Mutations in a nanobody against bacterial glycine cleavage system H protein

The target was the bacterial glycine cleavage system H protein: MPYPAEYRYTHDHEWLRIEGNRARIGITRHAQEELGDIVFVELPTVGSAFGAGENLATVESVKAVGEVHAPFAGTVVEVNGDLESAPETVNQSAHEAGWLAVIESADPIDASAFLDAAGYEALLAEG

The starting nanobody, numbered sequentially along its chain, was: QVQLQESGGGVVGPGGSLRLACAFSGRTLARYTFAWFRQTPGEERDFVAAIDPASDSTSYGDFVEGRFTITRDNAKNTVNLQMNFLKPEDTADYYCAAIAPGFRGNDIAYWGQGTQVTVSS

Here is the predicted structure of the unmutated complex.
Amino acid sequence: MPYPAEYRYTHDHEWLRIEGNRARIGITRHAQEELGDIVFVELPTVGSAFGAGENLATVESVKAVGEVHAPFAGTVVEVNGDLESAPETVNQSAHEAGWLAVIESADPIDASAFLDAAGYEALLAEG
Amino acid sequence: QVQLQESGGGVVGPGGSLRLACAFSGRTLARYTFAWFRQTPGEERDFVAAIDPASDSTSYGDFVEGRFTITRDNAKNTVNLQMNFLKPEDTADYYCAAIAPGFRGNDIAYWGQGTQVTVSS
């Protein structure tokens, strides 16, 4: 499956769906493939504030841990509570039902700071 | 994420003993290696001891010289460091760490706040 063209991507294998001053955040298909079977997701608390690069969430698999970093400074406005009882949703639907959190920025979100789908695919080809 | 709190530090005379405990809470993966490190001001942290999650195998820094024993108590969610025959050079802040493999090829370490051990001459 191709990477959604409307999303933006980070070098740490997170995706963003930017809508106004909010972004929905998840991990890419590549990240969930590398992690393997996900058994636990630690989600942030709604209302919590994070700086860019801070640990927003943690995804734990049978073989490894993945930290999910806030792509920009913001406040958590929504979390995917379904992942508490069904963390395998991240494996099954990383780019859709497997989303982790929605962050709201006080400042305009600069989409050009992130990779588009072609840039992300080029990143994966290098590695 | 895992949270760690050390306890059991204090002041002891040379040749004495102390038992450090590291209580861990939150989500605990079976894959965390638990370790103790120590640090004196202005220096990097020195490895003291580790216990492997799969085999319960232990390893120790050379300066330990058989004097310390690391154990894990799954019922209490603690990792303990028994320190015997303490020397003044063992004086340091002692830190517990939980270490897991990261999927990006790096280890992920979670640290406690530390507990002070002072061996006064």
């Amino acid at each position: 499956m191709p990477y959604p063209a409307e999303y933006r991507y980070t070098h740490d294998h997170e995706w963003l769906r930017i809508e106004g001053n909010r972004a929905r955040i998840g991990i890419t298909r590549h990240a969930q493939e590398e992690l393997g079977d996900i058994v636990f997701v630690e989600l942030p608390t709604v209302g919590s504030a994070f700086g860019a690069g801070e640990n927003l969430a943690t995804v734990e698999s049978v073989k490894a841990v993945g930290e999910v970093h806030a792509p920009f400074a913001g406040t958590v406005v929504e979390v995917n509570g379904d992942l508490e009882s069904a963390p395998e949703t991240v494996n099954q639907s990383a780019h859709e039902a497997g989303w982790l959190a929605v962050i709201e920025s006080a400042d305009p979100i600069d989409a050009s700071a992130f990779l588009d789908a072609a840039g992300y695919e080029a990143l994966l080809a290098e590695g | 994420q895992v949270q760690l709190q050390e306890s059991g530090g204090g002041v002891v005379g040379p040749g004495g003993s102390l038992r450090l405990a590291c209580a861990f809470s939150g989500r605990t993966l079976a894959r965390y290696t638990f370790a103790w490190f120590r640090q004196t001001p202005g220096e990097e942290r020195d490895f003291v001891a580790a216990i492997d999650p799969a085999s319960d195998s232990t390893s120790y820094g050379d300066f330990v010289e058989g004097r310390f024993t690391i154990t894990r108590d799954n019922a209490k969610n603690t990792v303990n460091l028994q320190m015997n025959f303490l020397k003044p050079e063992d004086t340091a802040d002692y830190y517990c760490a939980a270490i897991a493999p990261g999927f990006r090829g790096n280890d992920i370490a979670y640290w406690g706040q530390g507990t002070q051990v002072t061996v006064s001459s």

All structures and binding effects described here were predicted by computation, and none was measured in a laboratory.

The first mutant carried R31I in the binder's CDR1 loop, where arginine had hydrogen-bonded to the backbone of target S61 and rested against V62 and K63. It was predicted to bind better and became the running best. Isoleucine gave up the hydrogen bond and lay against target K63 and A64. A compact hydrophobic side chain probably suited this target loop better than a positive charge beside a lysine.

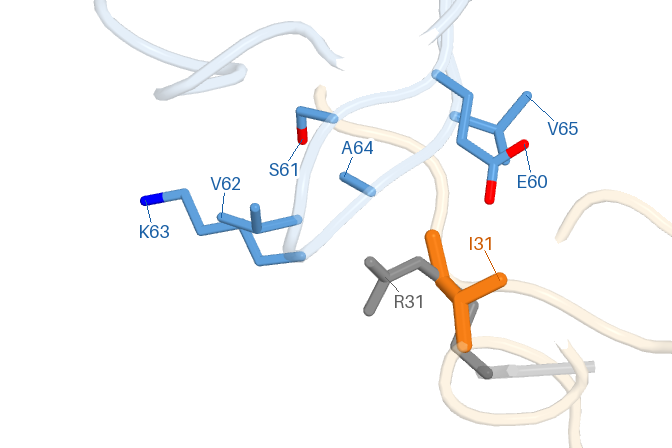
R31I beside target residues E60 to V65, with the old side chain in gray, the new one in orange and the target's residues in blue. These views use one predicted model apiece and draw its polar contacts as dashes; the text follows the consensus of the predictions, so the two can differ.

The next mutant combined I31V with P101N, F103Y and R104S in CDR3. I31 had touched target K63 and A64, P101 and F103 had made backbone hydrogen bonds with target V65, and R104 had formed a salt bridge with target D12. The F103 ring had sat among target H13, A31, E34, L35 and G66. The combination was inferior by the score and was dropped. Y103 kept those neighbors and bonded to the backbone of target D12, but lost the bond to V65, while S104 lost the salt bridge. These losses may have outweighed several new contacts elsewhere, though no single mutation could be blamed.

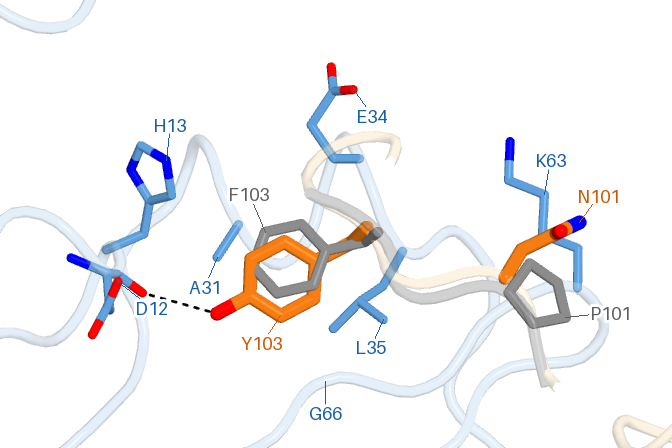
F103Y and P101N, with target D12, H13, A31, E34, L35, K63 and G66.

R27Y and R104D replaced two arginines. In CDR1, R27 had lain against target F40 and paired with E60, while R104 had paired with target D12. The result was a predicted loss, and the running best stood. Y27 still touched target F40, but D104 found no lasting partner, so the removal of both salt bridges was a plausible cause.

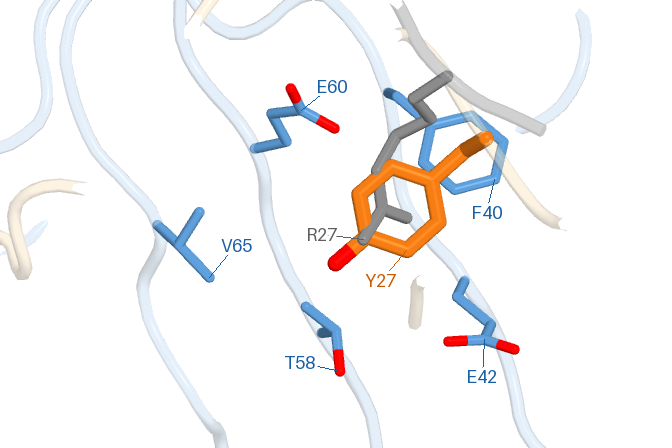
R27Y, with target F40, E42, T58, E60 and V65.

Another mutant brought together T28N, A100V, F103V and R104D. T28 had made no stable contact, A100 had touched target V65, F103 had occupied the site by target A31, E34 and L35, and R104 had held target D12. This set was superior by the score, and all four mutations joined R31I in the running best.

N28 now hydrogen-bonded to the backbone of target S61, V100 stayed on V65, and binder Y110 gained a bond to target E67. V103 kept the helical target residues A31, E34 and L35 but lost its other contacts. D104 hydrogen-bonded to target H13 and H30, despite the nearby negative charge of E34. Since aspartate had found no partner when F103 was present, the smaller valine may have let it reach the histidines, although the mutations were not separated.

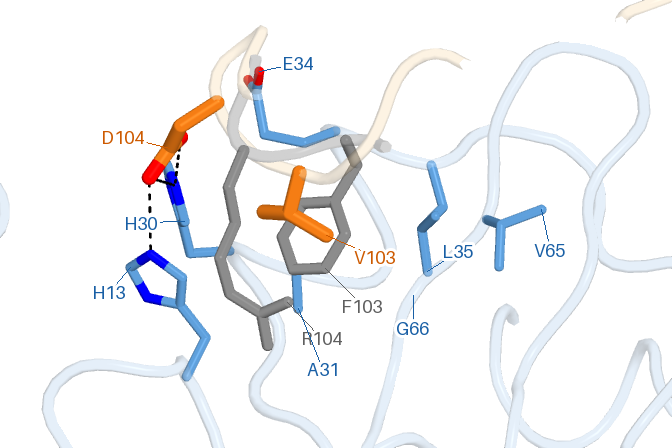
F103V and R104D, with target H13, H30, A31, E34, L35, V65 and G66.

D56G removed a CDR2 side chain that had no persistent contact with the target. Predicted binding was essentially unchanged, and the mutation was not kept. Glycine made no contact either, as expected for a position outside the interface.

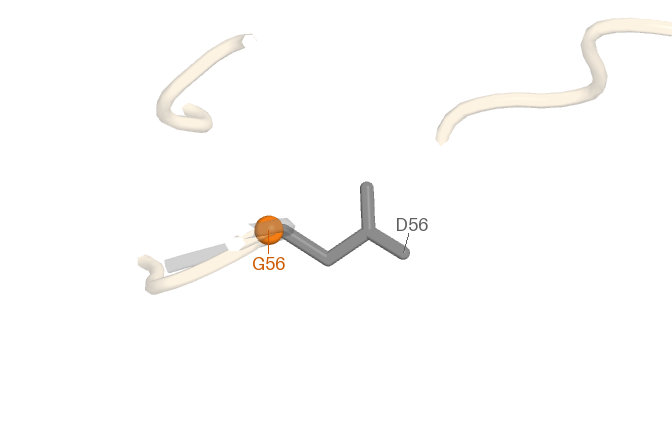
D56G, with no target residue near enough to be drawn.

V103N put a polar amide where valine had rested on target A31, E34 and L35. It brought a large predicted loss. Asparagine touched target L35 and G66, and other contacts fell away: binder N28 with target S61, I31 with A64, and D104 with H13. The site apparently favored a nonpolar side chain, which may also have helped position both binder loops.

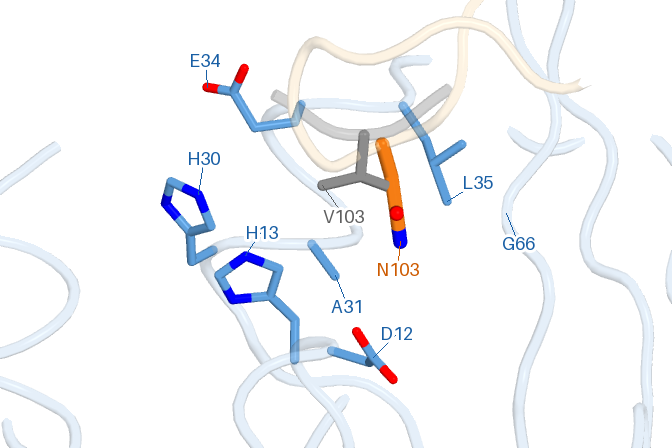
V103N, with target H13, H30, A31, E34, L35 and G66 among the residues drawn.

P101M, G102L, D104S and Y110S were then made together in CDR3. P101 had bonded to the backbone of target V65, G102 had grazed A64 and V65, D104 had bonded to target H13 and H30, and Y110 to target E67. The mutant was predicted to bind far worse. It could not be placed reliably on the target, so its contacts were unknown. Shortening two hydrogen-bonding side chains and altering a proline-glycine pair could each have contributed.

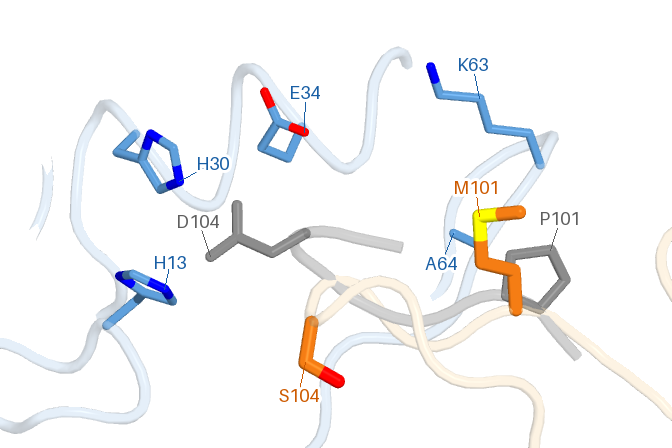
P101M and D104S, with target H13, H30, E34, K63 and A64.

D104R alone restored the starting arginine where aspartate had bonded to target H13 and H30. By the score it was far inferior, and no dependable bound structure emerged. Although arginine had paired with target D12 in earlier designs, the loop containing V103 seemed to need the short, acidic residue. The value of a side chain evidently depended on its neighbors.

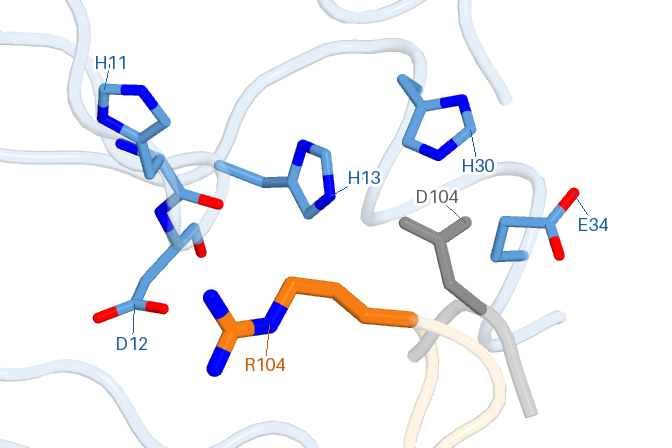
D104R laid onto the earlier design's pose, with target H11, D12, H13, H30 and E34.

I31N exchanged the isoleucine lying against target K63 and A64 for a polar residue of similar size. A large predicted loss followed, and the binder's placement became uncertain. This suggested that nonpolar contact with the target loop mattered more than simply filling the space.

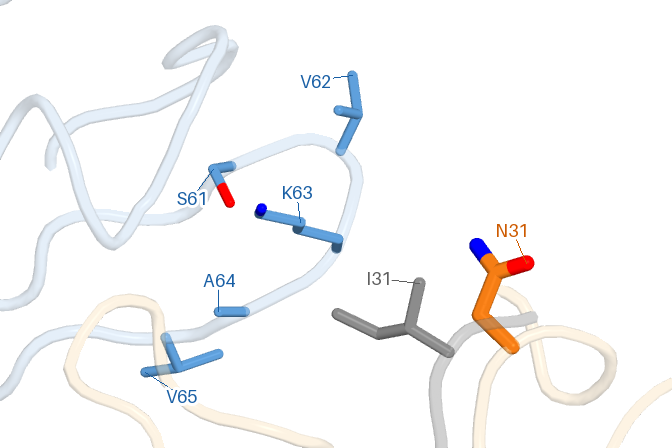
I31N laid onto the earlier design's pose, with target residues S61 to V65.

P53G in CDR2 and A109P in CDR3 changed two residues that had no lasting hold on the target. The pair gave a predicted gain and was carried into the running best. Neither new residue made a stable contact, but binder N28 now bonded to the backbone of target V62, and I31 lost touch with target A64. These contacts did not explain the gain; an indirect effect on loop shape was possible.

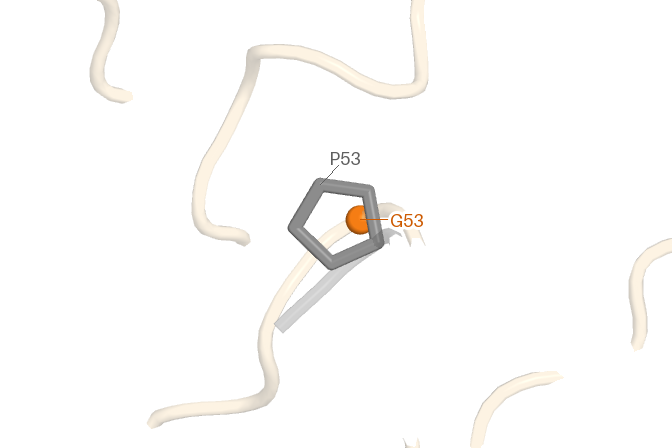
P53G, with no target residue near enough to be drawn.

The following mutant carried N28T, I31L, Y32V and G102R. N28 had bonded to target V62 and I31 had leaned on target K63, while Y32 and G102 had only brushed the target around V65. It was far inferior by the score and yielded no trustworthy arrangement of the two proteins. A reshaped CDR1 or crowding at position 102 might have been responsible.

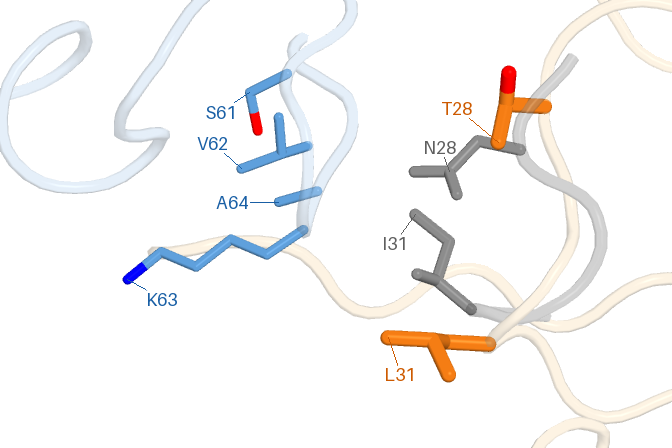
I31L and N28T laid onto the earlier design's pose, with target residues S61 to A64.

N28T and P101R were next combined with the reversions V103F and D104R. N28 and P101 had bonded to the target backbone at V62 and V65, V103 had touched target E34 and L35, and D104 had bonded to target H13 and H30. The predicted loss was large, even though contacts remained plentiful. T28 bonded to target E60, R101 kept the backbone bond, F103 regained its broad site, and R104 reached the backbone of target D12. However, the histidine hydrogen bonds and the salt bridge from binder R27 to target E60 were gone, and these may have mattered more.

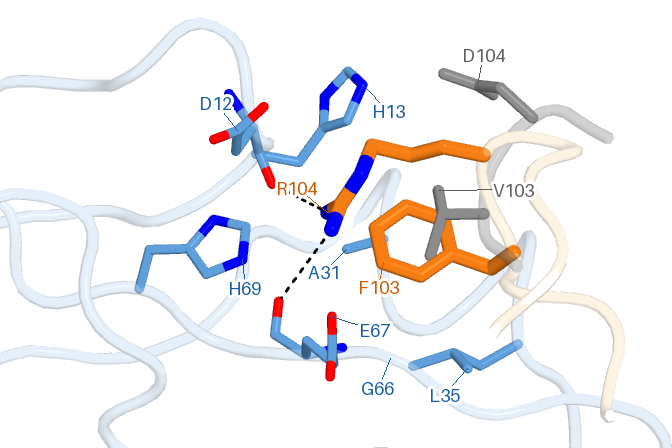
V103F and D104R, with target D12, H13, A31, L35, G66, E67 and H69.

A related mutant joined I31F to P101R, V103F and D104R. I31 had touched target K63, and the three CDR3 residues had engaged target V65, the E34 and L35 patch, and the two histidines, respectively. It was predicted to bind far worse, with no clear binding position. The CDR3 mutations shared with the previous mutant were a likely cause, leaving the effect of F31 unresolved.

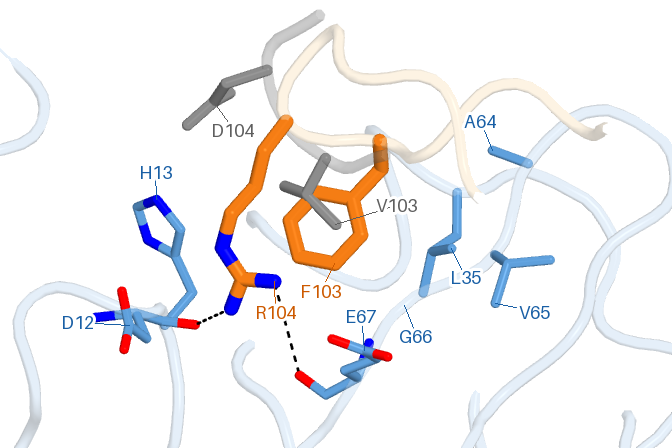
V103F and D104R, with target D12, H13, L35 and A64 to E67.

G102W and I108L altered a glycine that had skimmed target A64 and V65 and an isoleucine that had rested on target V65 and E67. Together they produced a large predicted loss, and the complex could not be modelled with confidence. Tryptophan may have been too bulky so close to the target strand, though leucine could also have fitted poorly.

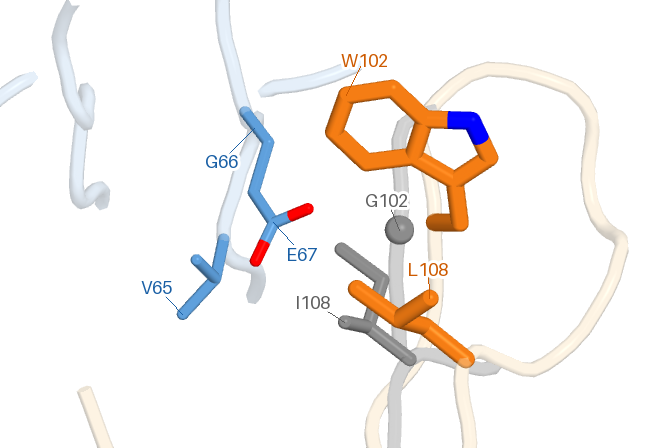
G102W and I108L, with target V65, G66 and E67.

R27P, N28D, Y32I and P101N fell mostly in CDR1. R27 had engaged target F40 and E60, N28 had bonded to target V62, and Y32 had lightly touched target V65, the backbone partner of P101. This mutant was far inferior by the score and had no reliable placement. Removing a positive charge and adding a negative one near target E60 was plausibly unfavorable, and proline may have distorted the loop.

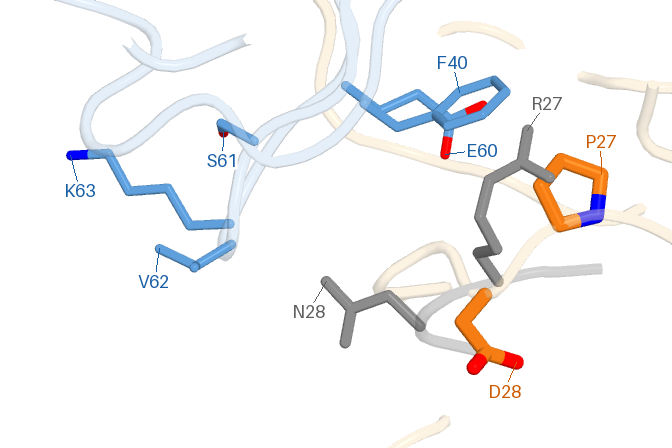
R27P and N28D laid onto the earlier design's pose, with target F40 and E60 to K63.

G102P changed only the glycine that had made glancing contact with target A64 and V65. The mutant was predicted to bind far worse, and its bound position was unresolved. Proline both adds bulk and restricts the backbone, either of which could have disturbed the neighboring bond between binder P101 and target V65.

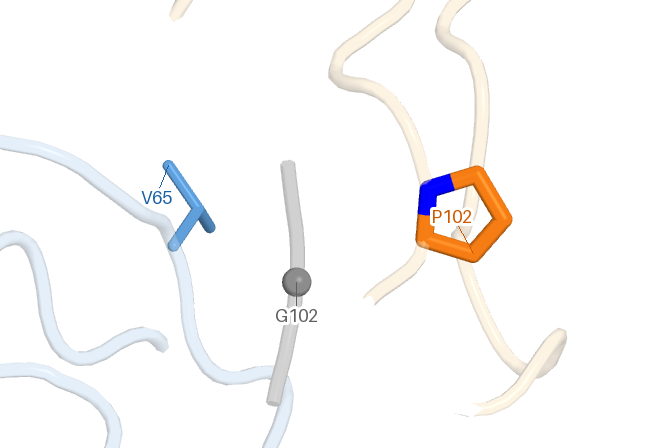
G102P laid onto the earlier design's pose, with target V65.

I31V trimmed one carbon from the side chain touching target K63. The outcome was a predicted loss, so isoleucine stayed. Valine still reached K63, and binder V103 gained contact with target A31, but N28 lost its bond to target V62 and I108 came away from target V65. The shorter side chain may have shifted how the binder sat.

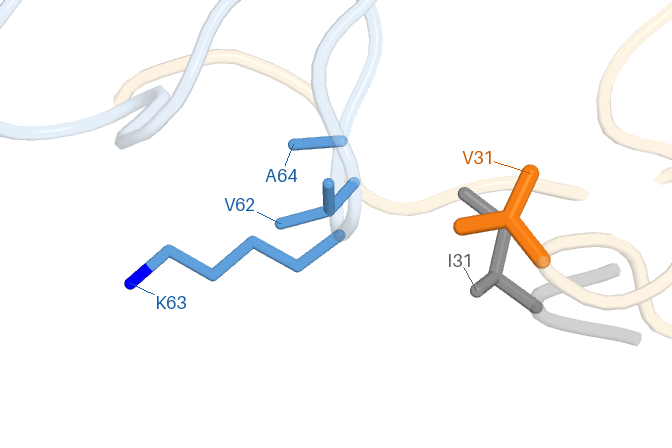
I31V, with target V62, K63 and A64.

I31V was also paired with Y32F, at positions that had touched target K63 and, faintly, V65. Here the predicted loss was large, and no convincing bound structure was found. Because I31V alone had cost less, the tyrosine hydroxyl appeared to matter, at least alongside V31, although its slight contact with the target did not show why.

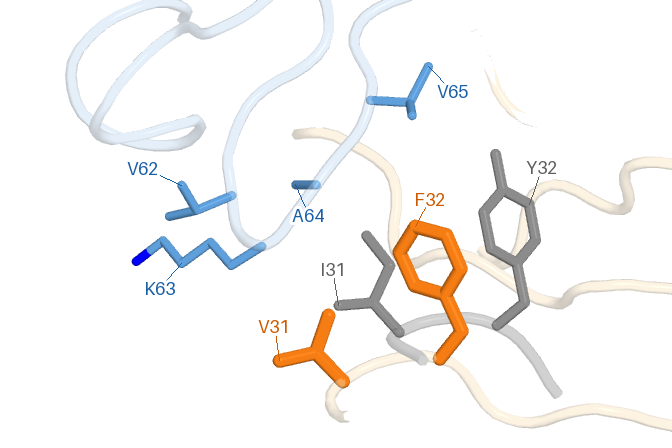
I31V and Y32F, with target residues V62 to V65.

The best design overall carried T28N, R31I, P53G, A100V, F103V, R104D and A109P. It was predicted to bind far better than the starting nanobody, with moderate confidence in its modelled interface. Its sequence was: QVQLQESGGGVVGPGGSLRLACAFSGRNLAIYTFAWFRQTPGEERDFVAAIDGASDSTSYGDFVEGRFTITRDNAKNTVNLQMNFLKPEDTADYYCAAIVPGVDGNDIPYWGQGTQVTVSS

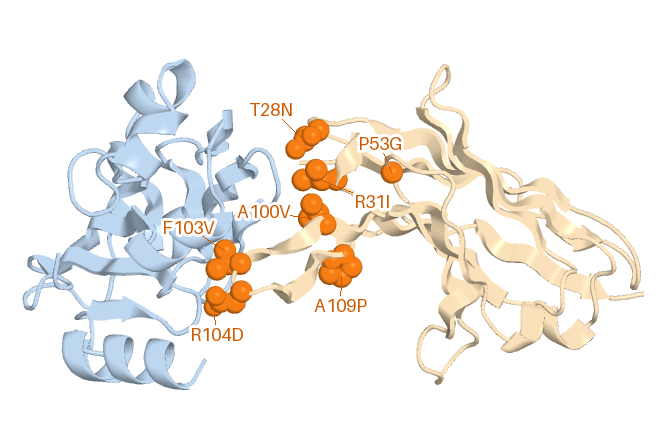
The whole final complex, with the target in pale blue, the binder in pale orange and the side chains that differ from the start as orange spheres.

Overall, the predictions favored a binder that held the target's E60 to E67 stretch with both CDR1 and CDR3. In CDR1 this meant a positive R27 against target F40 and E60, an N28 able to hydrogen-bond to the target loop's backbone, and a hydrophobic I31 against target K63. In CDR3 it meant nonpolar V100 and I108 on target V65, a backbone bond from P101 to that same residue, and a hydrogen bond from Y110 to target E67. Beside this stretch, they favored a small hydrophobic V103 on target E34 and L35, together with a short, acidic D104 reaching target H13 and H30.

The predictions disfavored asparagine at binder positions 31 and 103, shortening I31 to valine, and returning arginine to 104 once valine occupied 103. They also favored leaving G102 and Y32 alone despite their light contacts: every mutant that replaced either was predicted to bind far worse, although only G102P was tested by itself.